Student: Which surface of the target does the binder cover?

Tutor: The target is a MarR family transcriptional regulator from Bacillaceae. The binder, a nanobody, covers a mostly helical face that mixes hydrophobic and charged side chains. All structures and binding outcomes here are computed rather than measured.

Student: The target sequence is: MDRYFLSLTERLSLEEIEILNSLTSNEASNRFSARTKKEVQEESKLSEAKFRKILYRLEAMNFIEIVSGSKEHLMFVTEYGQNAIHTIYERRNA

The starting nanobody is: EVQLVESGGGLVQAGGSLRLSCVASGITVETANLAWYRQPPGNERDWVATIFGDHIMYADSVKGRFTVSRDNAKNTLYLQMNSLEPEDTATYYCWDVDRDIWGQGTLVTVSS

A model of the two together, with the target as the first chain:
Amino acid sequence: MDRYFLSLTERLSLEEIEILNSLTSNEASNRFSARTKKEVQEESKLSEAKFRKILYRLEAMNFIEIVSGSKEHLMFVTEYGQNAIHTIYERRNA
Amino acid sequence: EVQLVESGGGLVQAGGSLRLSCVASGITVETANLAWYRQPPGNERDWVATIFGDHIMYADSVKGRFTVSRDNAKNTLYLQMNSLEPEDTATYYCWDVDRDIWGQGTLVTVSS
């Protein structure tokens, strides 16, 4: 197991985990199935400021990608982010 | 007190190069989870690159043109920007990802 990856999963907040889980559960896992930032924020019930901070962290860790859509930015969970969720849940159920 | 101070921005012609610096105090650049972001005029901040230990990641738009490095003795993070394009025009920020501390930013303007 990559020590870098494990270290990153340990640094995720509950809100960050919930966003990754929501994207994974909704199969928002590539550019074609990406969701708008507005949709994800509304679902999360987070303030705009807190949501933006979480997105920056997830993007910087390569757990999500943010891409330009025709009218607004879209986001999806990367394979790296899906693996993070899987790893986190294995630790909690172990 | 943790501080990050960016410098090295300026006006450069397309095709040119520029090196940005981020001098840190209160943290150790060698071990910190650090990122470069940029904010084009009138837009949101965009991820550029992340460095954490031996791992460096780049946004697709800058791969092959931008290089992140460190000088641990000076506690400084660098962003070497080559083959600059007008689309690279932005305020560039250094960010401590885990501590949520941003620098003040340094403006890069790329003229055509």

How are the mutants compared?

Tutor: Each is made from, and judged against, the best design so far, called the parent sequence. Numbering runs sequentially along each chain, without an antibody scheme.

Student: Does A35K/W95L weaken the interaction with the target?

Tutor: Yes, the predicted interaction is far weaker. In the parent sequence, A35 in CDR1 grazes target A60, and W95 in CDR3 rests against target Y56 and R57. The mutant has no reliable placement on the target. A long, charged lysine may fit poorly, or leucine may cover too little surface, but the two effects cannot be separated.

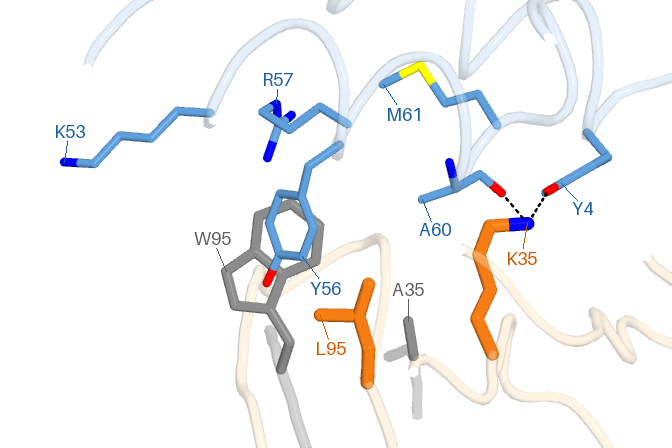
A35K/W95L near target Y56, R57 and A60, with old side chains in gray, new ones in orange and target residues in blue. Dashes in these pictures mark polar contacts in a single prediction; the text goes by what most predictions agree on, which may be fewer bonds.

Student: Does H55F favour or disfavour binding?

Tutor: Neither, according to the prediction. The CDR2 histidine lies against target Y4, whereas phenylalanine meets target L8 and Y80, and binder F52 picks up target S7. One set of contacts seems to substitute for another, and H55 stays.

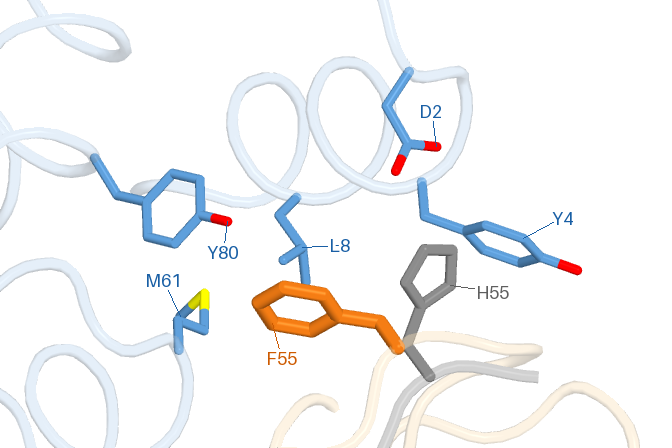
H55F with target Y4, L8 and Y80.

Student: Does T50K/H55N reduce how well the binder holds on?

Tutor: Yes, the modelled hold is greatly reduced. Binder T50, in CDR2, sits against target A60 and hydrogen bonds to its backbone, while binder H55 touches target Y4. With both replaced, no dependable bound arrangement emerges. Lysine may be too long for the threonine's niche, although asparagine could contribute to the loss.

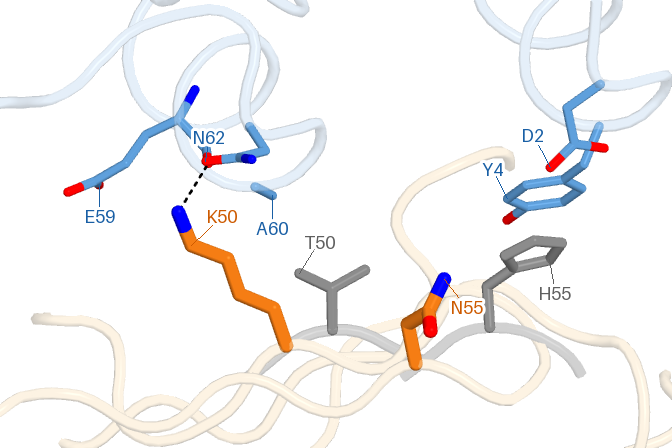
T50K/H55N with target Y4, E59 and A60.

Student: Does D100P compromise binding relative to the parent sequence?

Tutor: Yes, it compromises predicted binding. D100 in CDR3 forms a salt bridge with target K53. Proline still touches that lysine but cannot pair with its charge, and a new contact between binder V97 and target M61 apparently fails to compensate.

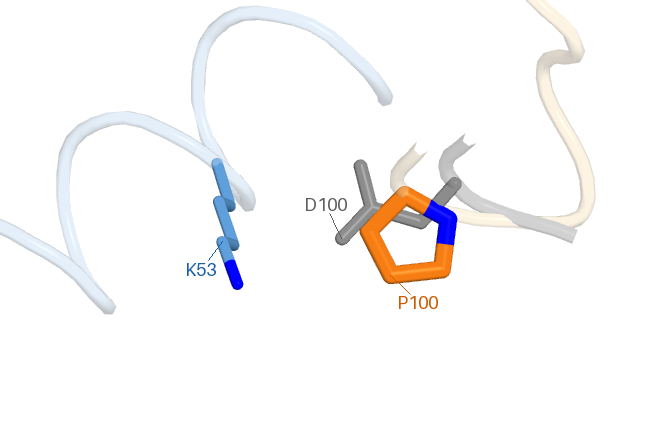
D100P with target K53.

Student: Does the V29L mutant bind more tightly?

Tutor: No, computed binding is essentially unchanged. Neither valine nor leucine at this CDR1 position makes a lasting contact with the target, so the extra carbon probably has nothing to engage. The edit is not kept.

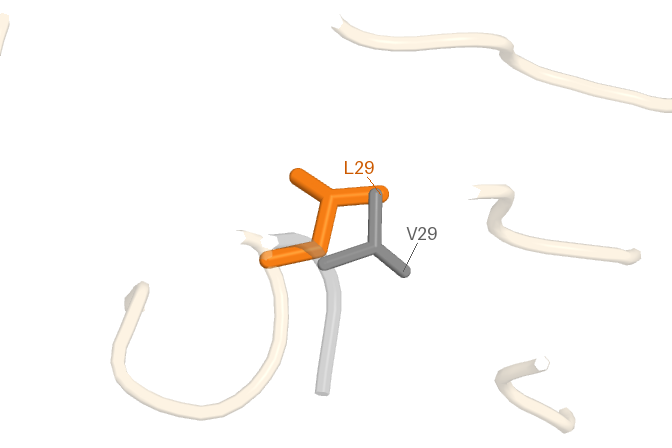
V29L, with no target residue close enough to draw.

Student: Does D98Y/D100G weaken the interaction?

Tutor: Yes, it is predicted to weaken it severely. Binder D98 forms salt bridges with target R11 and R57, and binder D100 with target K53. The mutant lacks both CDR3 charges and cannot be placed with confidence. Lost charge pairing is a plausible cause, though tyrosine's bulk and glycine's flexibility may also matter.

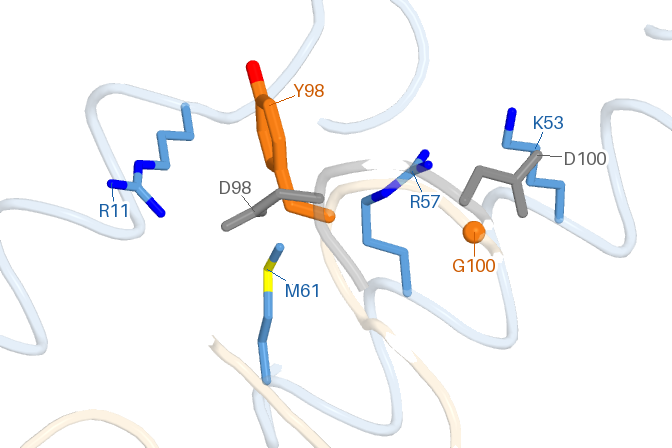
D98Y/D100G with target R11, K53 and R57.

Student: Is T28S favourable or unfavourable for binding?

Tutor: It is predicted to be neither. Serine removes a methyl group from this CDR1 position, and neither residue steadily engages the target. The parent sequence keeps T28.

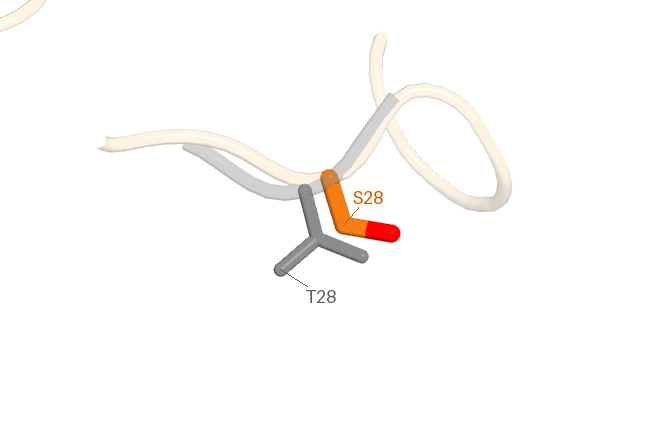
T28S, with no target residue within drawing range.

Student: Does N33R/D100W loosen the binder's hold?

Tutor: Yes, the expected hold is looser. N33 in CDR1 only brushes target L8 and M61, while arginine lies against target R11, bringing two positive charges together. Tryptophan at binder position 100 touches target K53 and Y56 but gives up the salt bridge. Binder F52 also loses its packing against target L8, as does binder V97 against target R57. Both repulsion and lost charge pairing could contribute.

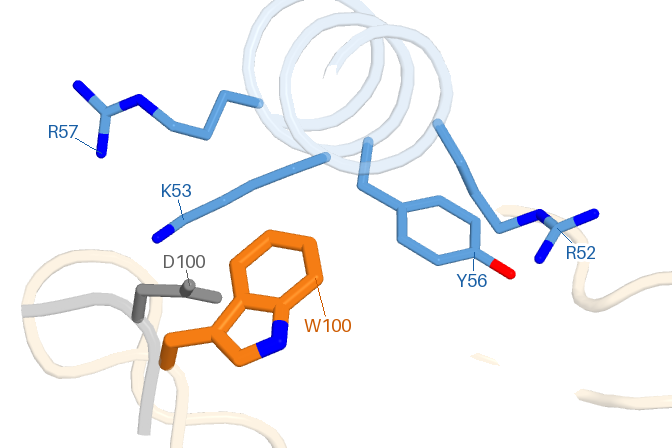
The D100W edit with target K53, Y56 and R57.

Student: Is binding compromised by T50L/D98Q?

Tutor: Yes, heavily, in the prediction. Leucine lacks the hydroxyl that suits binder T50 to bonding with the backbone of target A60. Glutamine lacks the charge that binder D98 offers target R11 and R57. The mutant's position on the target is too uncertain to describe new contacts, and the pair alone cannot show which edit matters more.

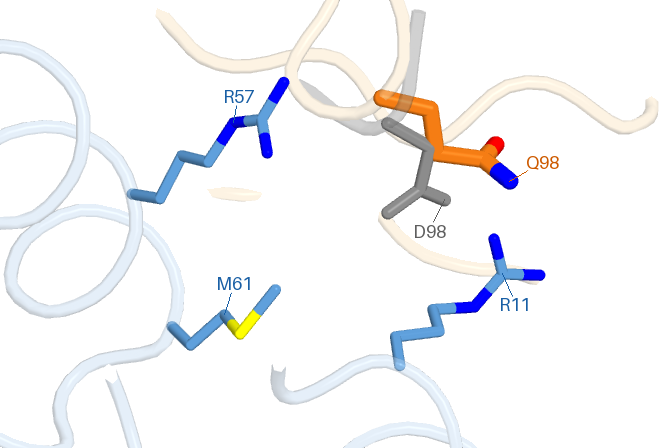
The D98Q edit with target R11, R57 and M61.

Student: Does a mutant with only D98Q bind more tightly than the parent sequence?

Tutor: No, modelled binding is weaker. Glutamine still reaches target R11, but the salt bridges to target R11 and R57 are gone. This suggests that a neutral polar group cannot stand in for a carboxylate beside these arginines.

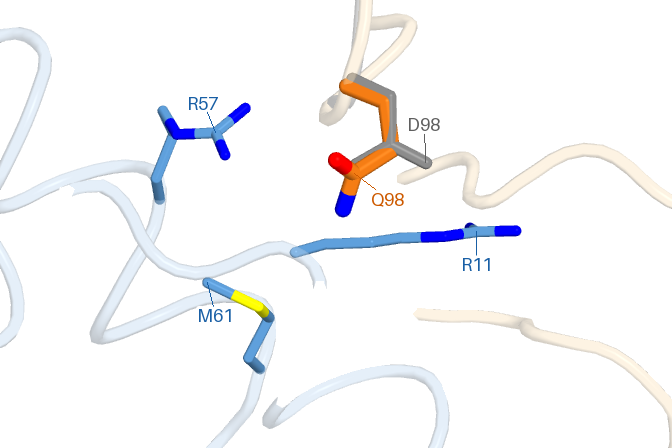
D98Q beside target R11 and R57.

Student: Does D100V weaken the interaction?

Tutor: Yes, it weakens the computed interaction. Valine gives up both the packing and the salt bridge with target K53 and only skims target R57, though binder V97 gains a contact with target A60. As with proline, a nonpolar residue seems a poor partner for the lysine.

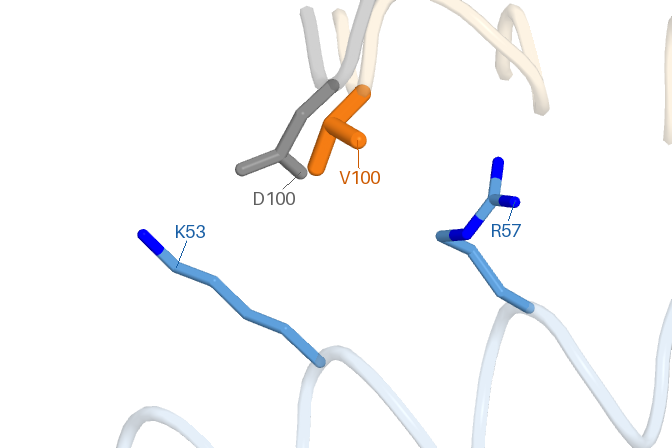
D100V with target K53 and R57.

Student: Does T50V favour binding or work against it?

Tutor: It strongly disfavours predicted binding. Valine is nearly threonine's shape, with a methyl in place of the hydroxyl, yet the mutant has no convincing docked arrangement. The likely reason is loss of the hydrogen bond to the backbone of target A60, which would also fit the results for the mutants carrying lysine or leucine here.

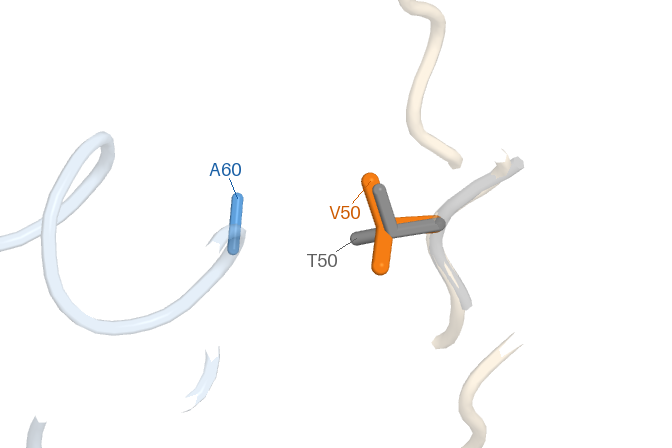
T50V with target A60.

Student: Does D98T reduce the hold on the target?

Tutor: Yes, the predicted hold falls sharply. Threonine cannot reproduce aspartate's salt bridges with target R11 and R57, and no trustworthy complex emerges. Its short, branched side chain might explain why it fares worse than glutamine, but there are no contacts to confirm that.

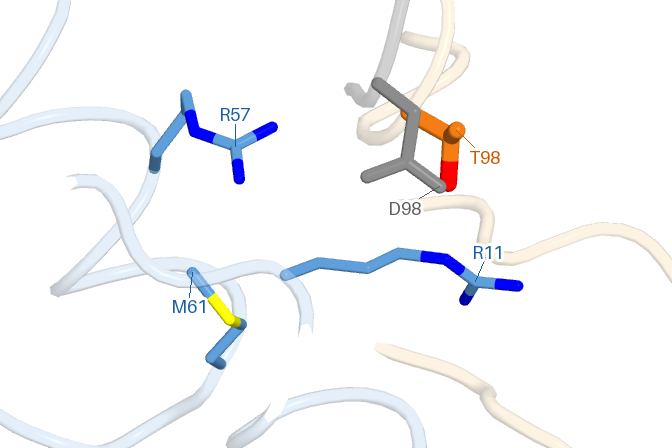
D98T with target R11, R57 and M61.

Student: Does N33F compromise binding relative to the parent sequence?

Tutor: No, it is a large predicted improvement, and this mutant becomes the parent sequence. Where asparagine scarcely reaches target L8 and M61, phenylalanine settles against both, and against target R11 too. The ring probably fills an underused hydrophobic patch. Being uncharged, it can also lie beside target R11 without the repulsion expected of arginine at this position.

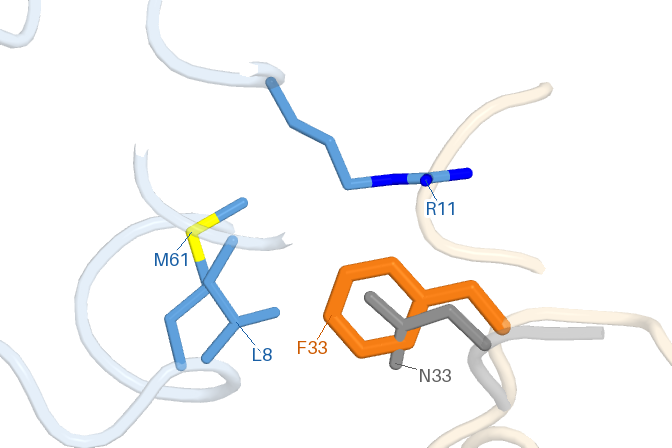
N33F with target L8, R11 and M61.

Student: Does adding L34M/F52L make it bind more tightly?

Tutor: Yes, it is predicted to bind more tightly, and both edits join N33F in the parent sequence. Binder position 34, in CDR1, has no persistent target contact before or after. In CDR2, F52 touches target Y4, L8 and R11, whereas leucine keeps only Y4. A smaller residue might leave more room for binder F33, or methionine might adjust the loop's support. The contacts alone do not explain the gain, and neither edit can take sole credit.

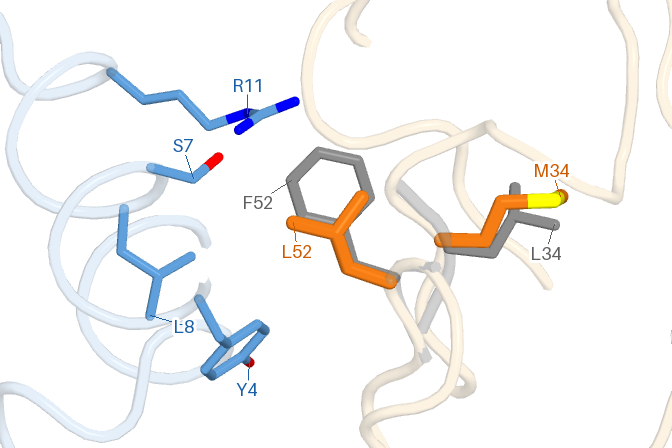
L34M/F52L with target Y4, S7, L8 and R11.

Student: Does F33G/D100F weaken the interaction?

Tutor: Yes, the modelled interaction is much weaker. Glycine abandons the contacts that binder F33 makes with target L8, R11 and M61. Phenylalanine at binder position 100 leans on target K53 and R57, without the salt bridge. Binder L52 now reaches target L8, but that seems small compensation for removing a hydrophobic anchor and a charge pair together.

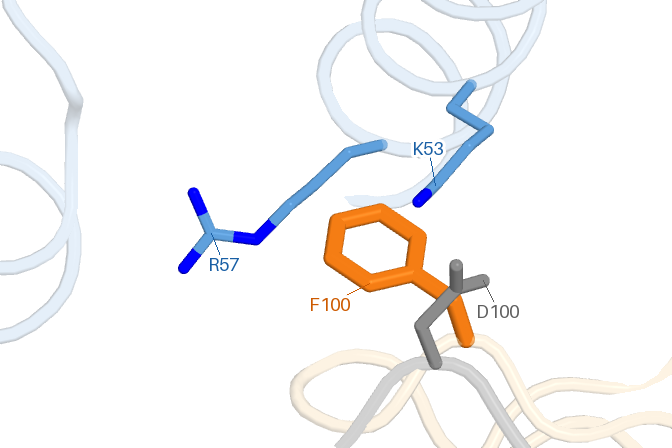
The D100F edit with target K53 and R57.

Student: Does W95I/D100Q favour or disfavour binding?

Tutor: It does neither in the prediction, so the parent sequence stays. Isoleucine loses tryptophan's contacts with target Y56 and R57, and glutamine touches target K53 and R57 without a salt bridge. Elsewhere, binder Y37 gains packing against target E59, and binder E44 against target H73. Binder V97 trades its backbone hydrogen bond to target R57 for packing against that residue. These shifts may offset the losses.

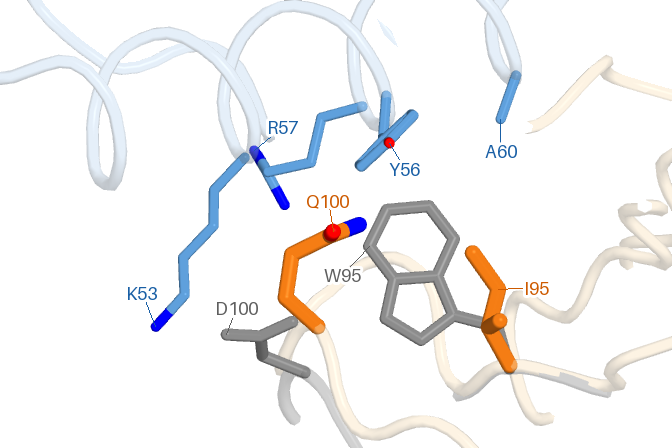
W95I/D100Q with target K53, Y56, R57 and A60.

Student: Does W95M reduce how well the binder holds on?

Tutor: Yes, the computed hold is reduced. Tryptophan spans target Y56 and R57, whereas methionine only grazes Y56. Binder V97 gains packing against target R57 and A60, but binder D98 loses its packing against target R11. Losing the broad ring may matter, although that cannot be the whole explanation, since isoleucine is tolerated alongside D100Q.

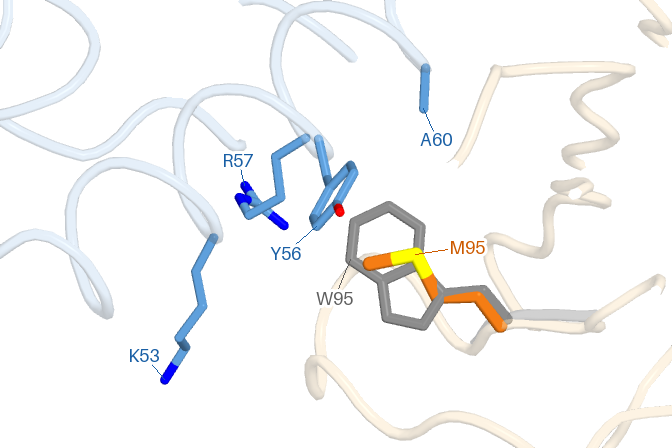
W95M with target Y56, R57 and A60.

Student: Does D100Q alone give tighter binding than the parent sequence?

Tutor: No, predicted binding is weaker. Glutamine lies against target K53 and R57 but forms no salt bridge with K53, a loss shared by proline and valine here. Because W95I/D100Q matches the parent sequence, isoleucine appears to offset this cost, so an edit's effect can depend on its neighbours.

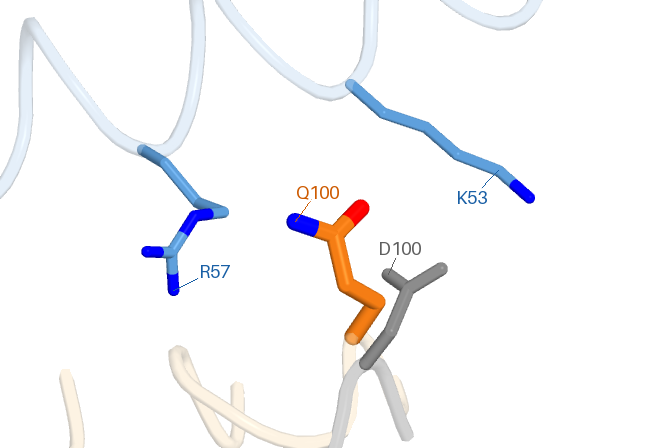
D100Q with target K53 and R57.

Student: Which design is best overall?

Tutor: The one carrying N33F/L34M/F52L. Its predicted binding is far better than that of the starting nanobody, and its interface is modelled with confidence.

Its sequence is: EVQLVESGGGLVQAGGSLRLSCVASGITVETAFMAWYRQPPGNERDWVATILGDHIMYADSVKGRFTVSRDNAKNTLYLQMNSLEPEDTATYYCWDVDRDIWGQGTLVTVSS

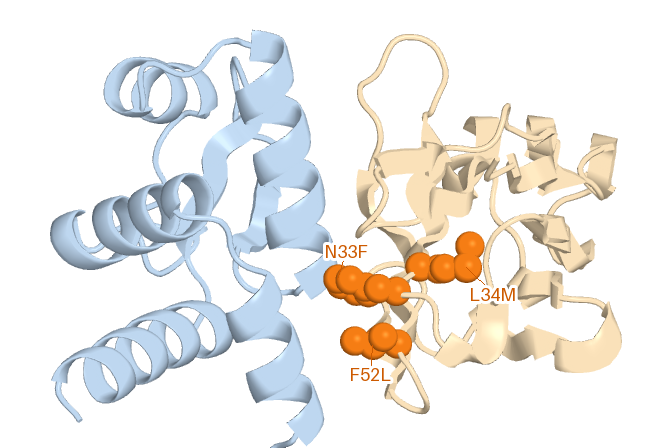
The whole final complex, with the target in pale blue, the binder in pale orange and the N33F/L34M/F52L side chains as orange spheres.

Student: What does this target want from a binder?

Tutor: The predictions favour hydrophobic packing combined with specific polar partners. At binder position 33, they favour phenylalanine against target L8, R11 and M61. At binder position 50, they favour threonine, with its hydrogen bond to the backbone of target A60. In CDR3, they favour aspartate at 98 for target R11 and R57, and at 100 for target K53. Binder M34 and L52 are favoured as a pair, and tryptophan is preferred to methionine at binder position 95.

The modelled interface also draws on the framework. Binder Y37, R45 and W102 gather around target Y56, binder W47 covers target E59 and A60, and binder E44 pairs with target K37. In CDR2, M57 meets target Y4, M61 and N62. No mutant tests these positions.

The predictions argue against removing the hydroxyl at binder position 50 or neutralising either aspartate on its own. Arginine and glycode-sized residues at binder position 33 also look unpromising, though the evidence comes only from paired edits introducing arginine or glycine. Conservative edits at binder positions 28 and 29, which lack steady target contacts, bring no predicted gain. The favoured binder covers the hydrophobic patch around target L8 and M61 while keeping its hydrogen bonds and salt bridges intact.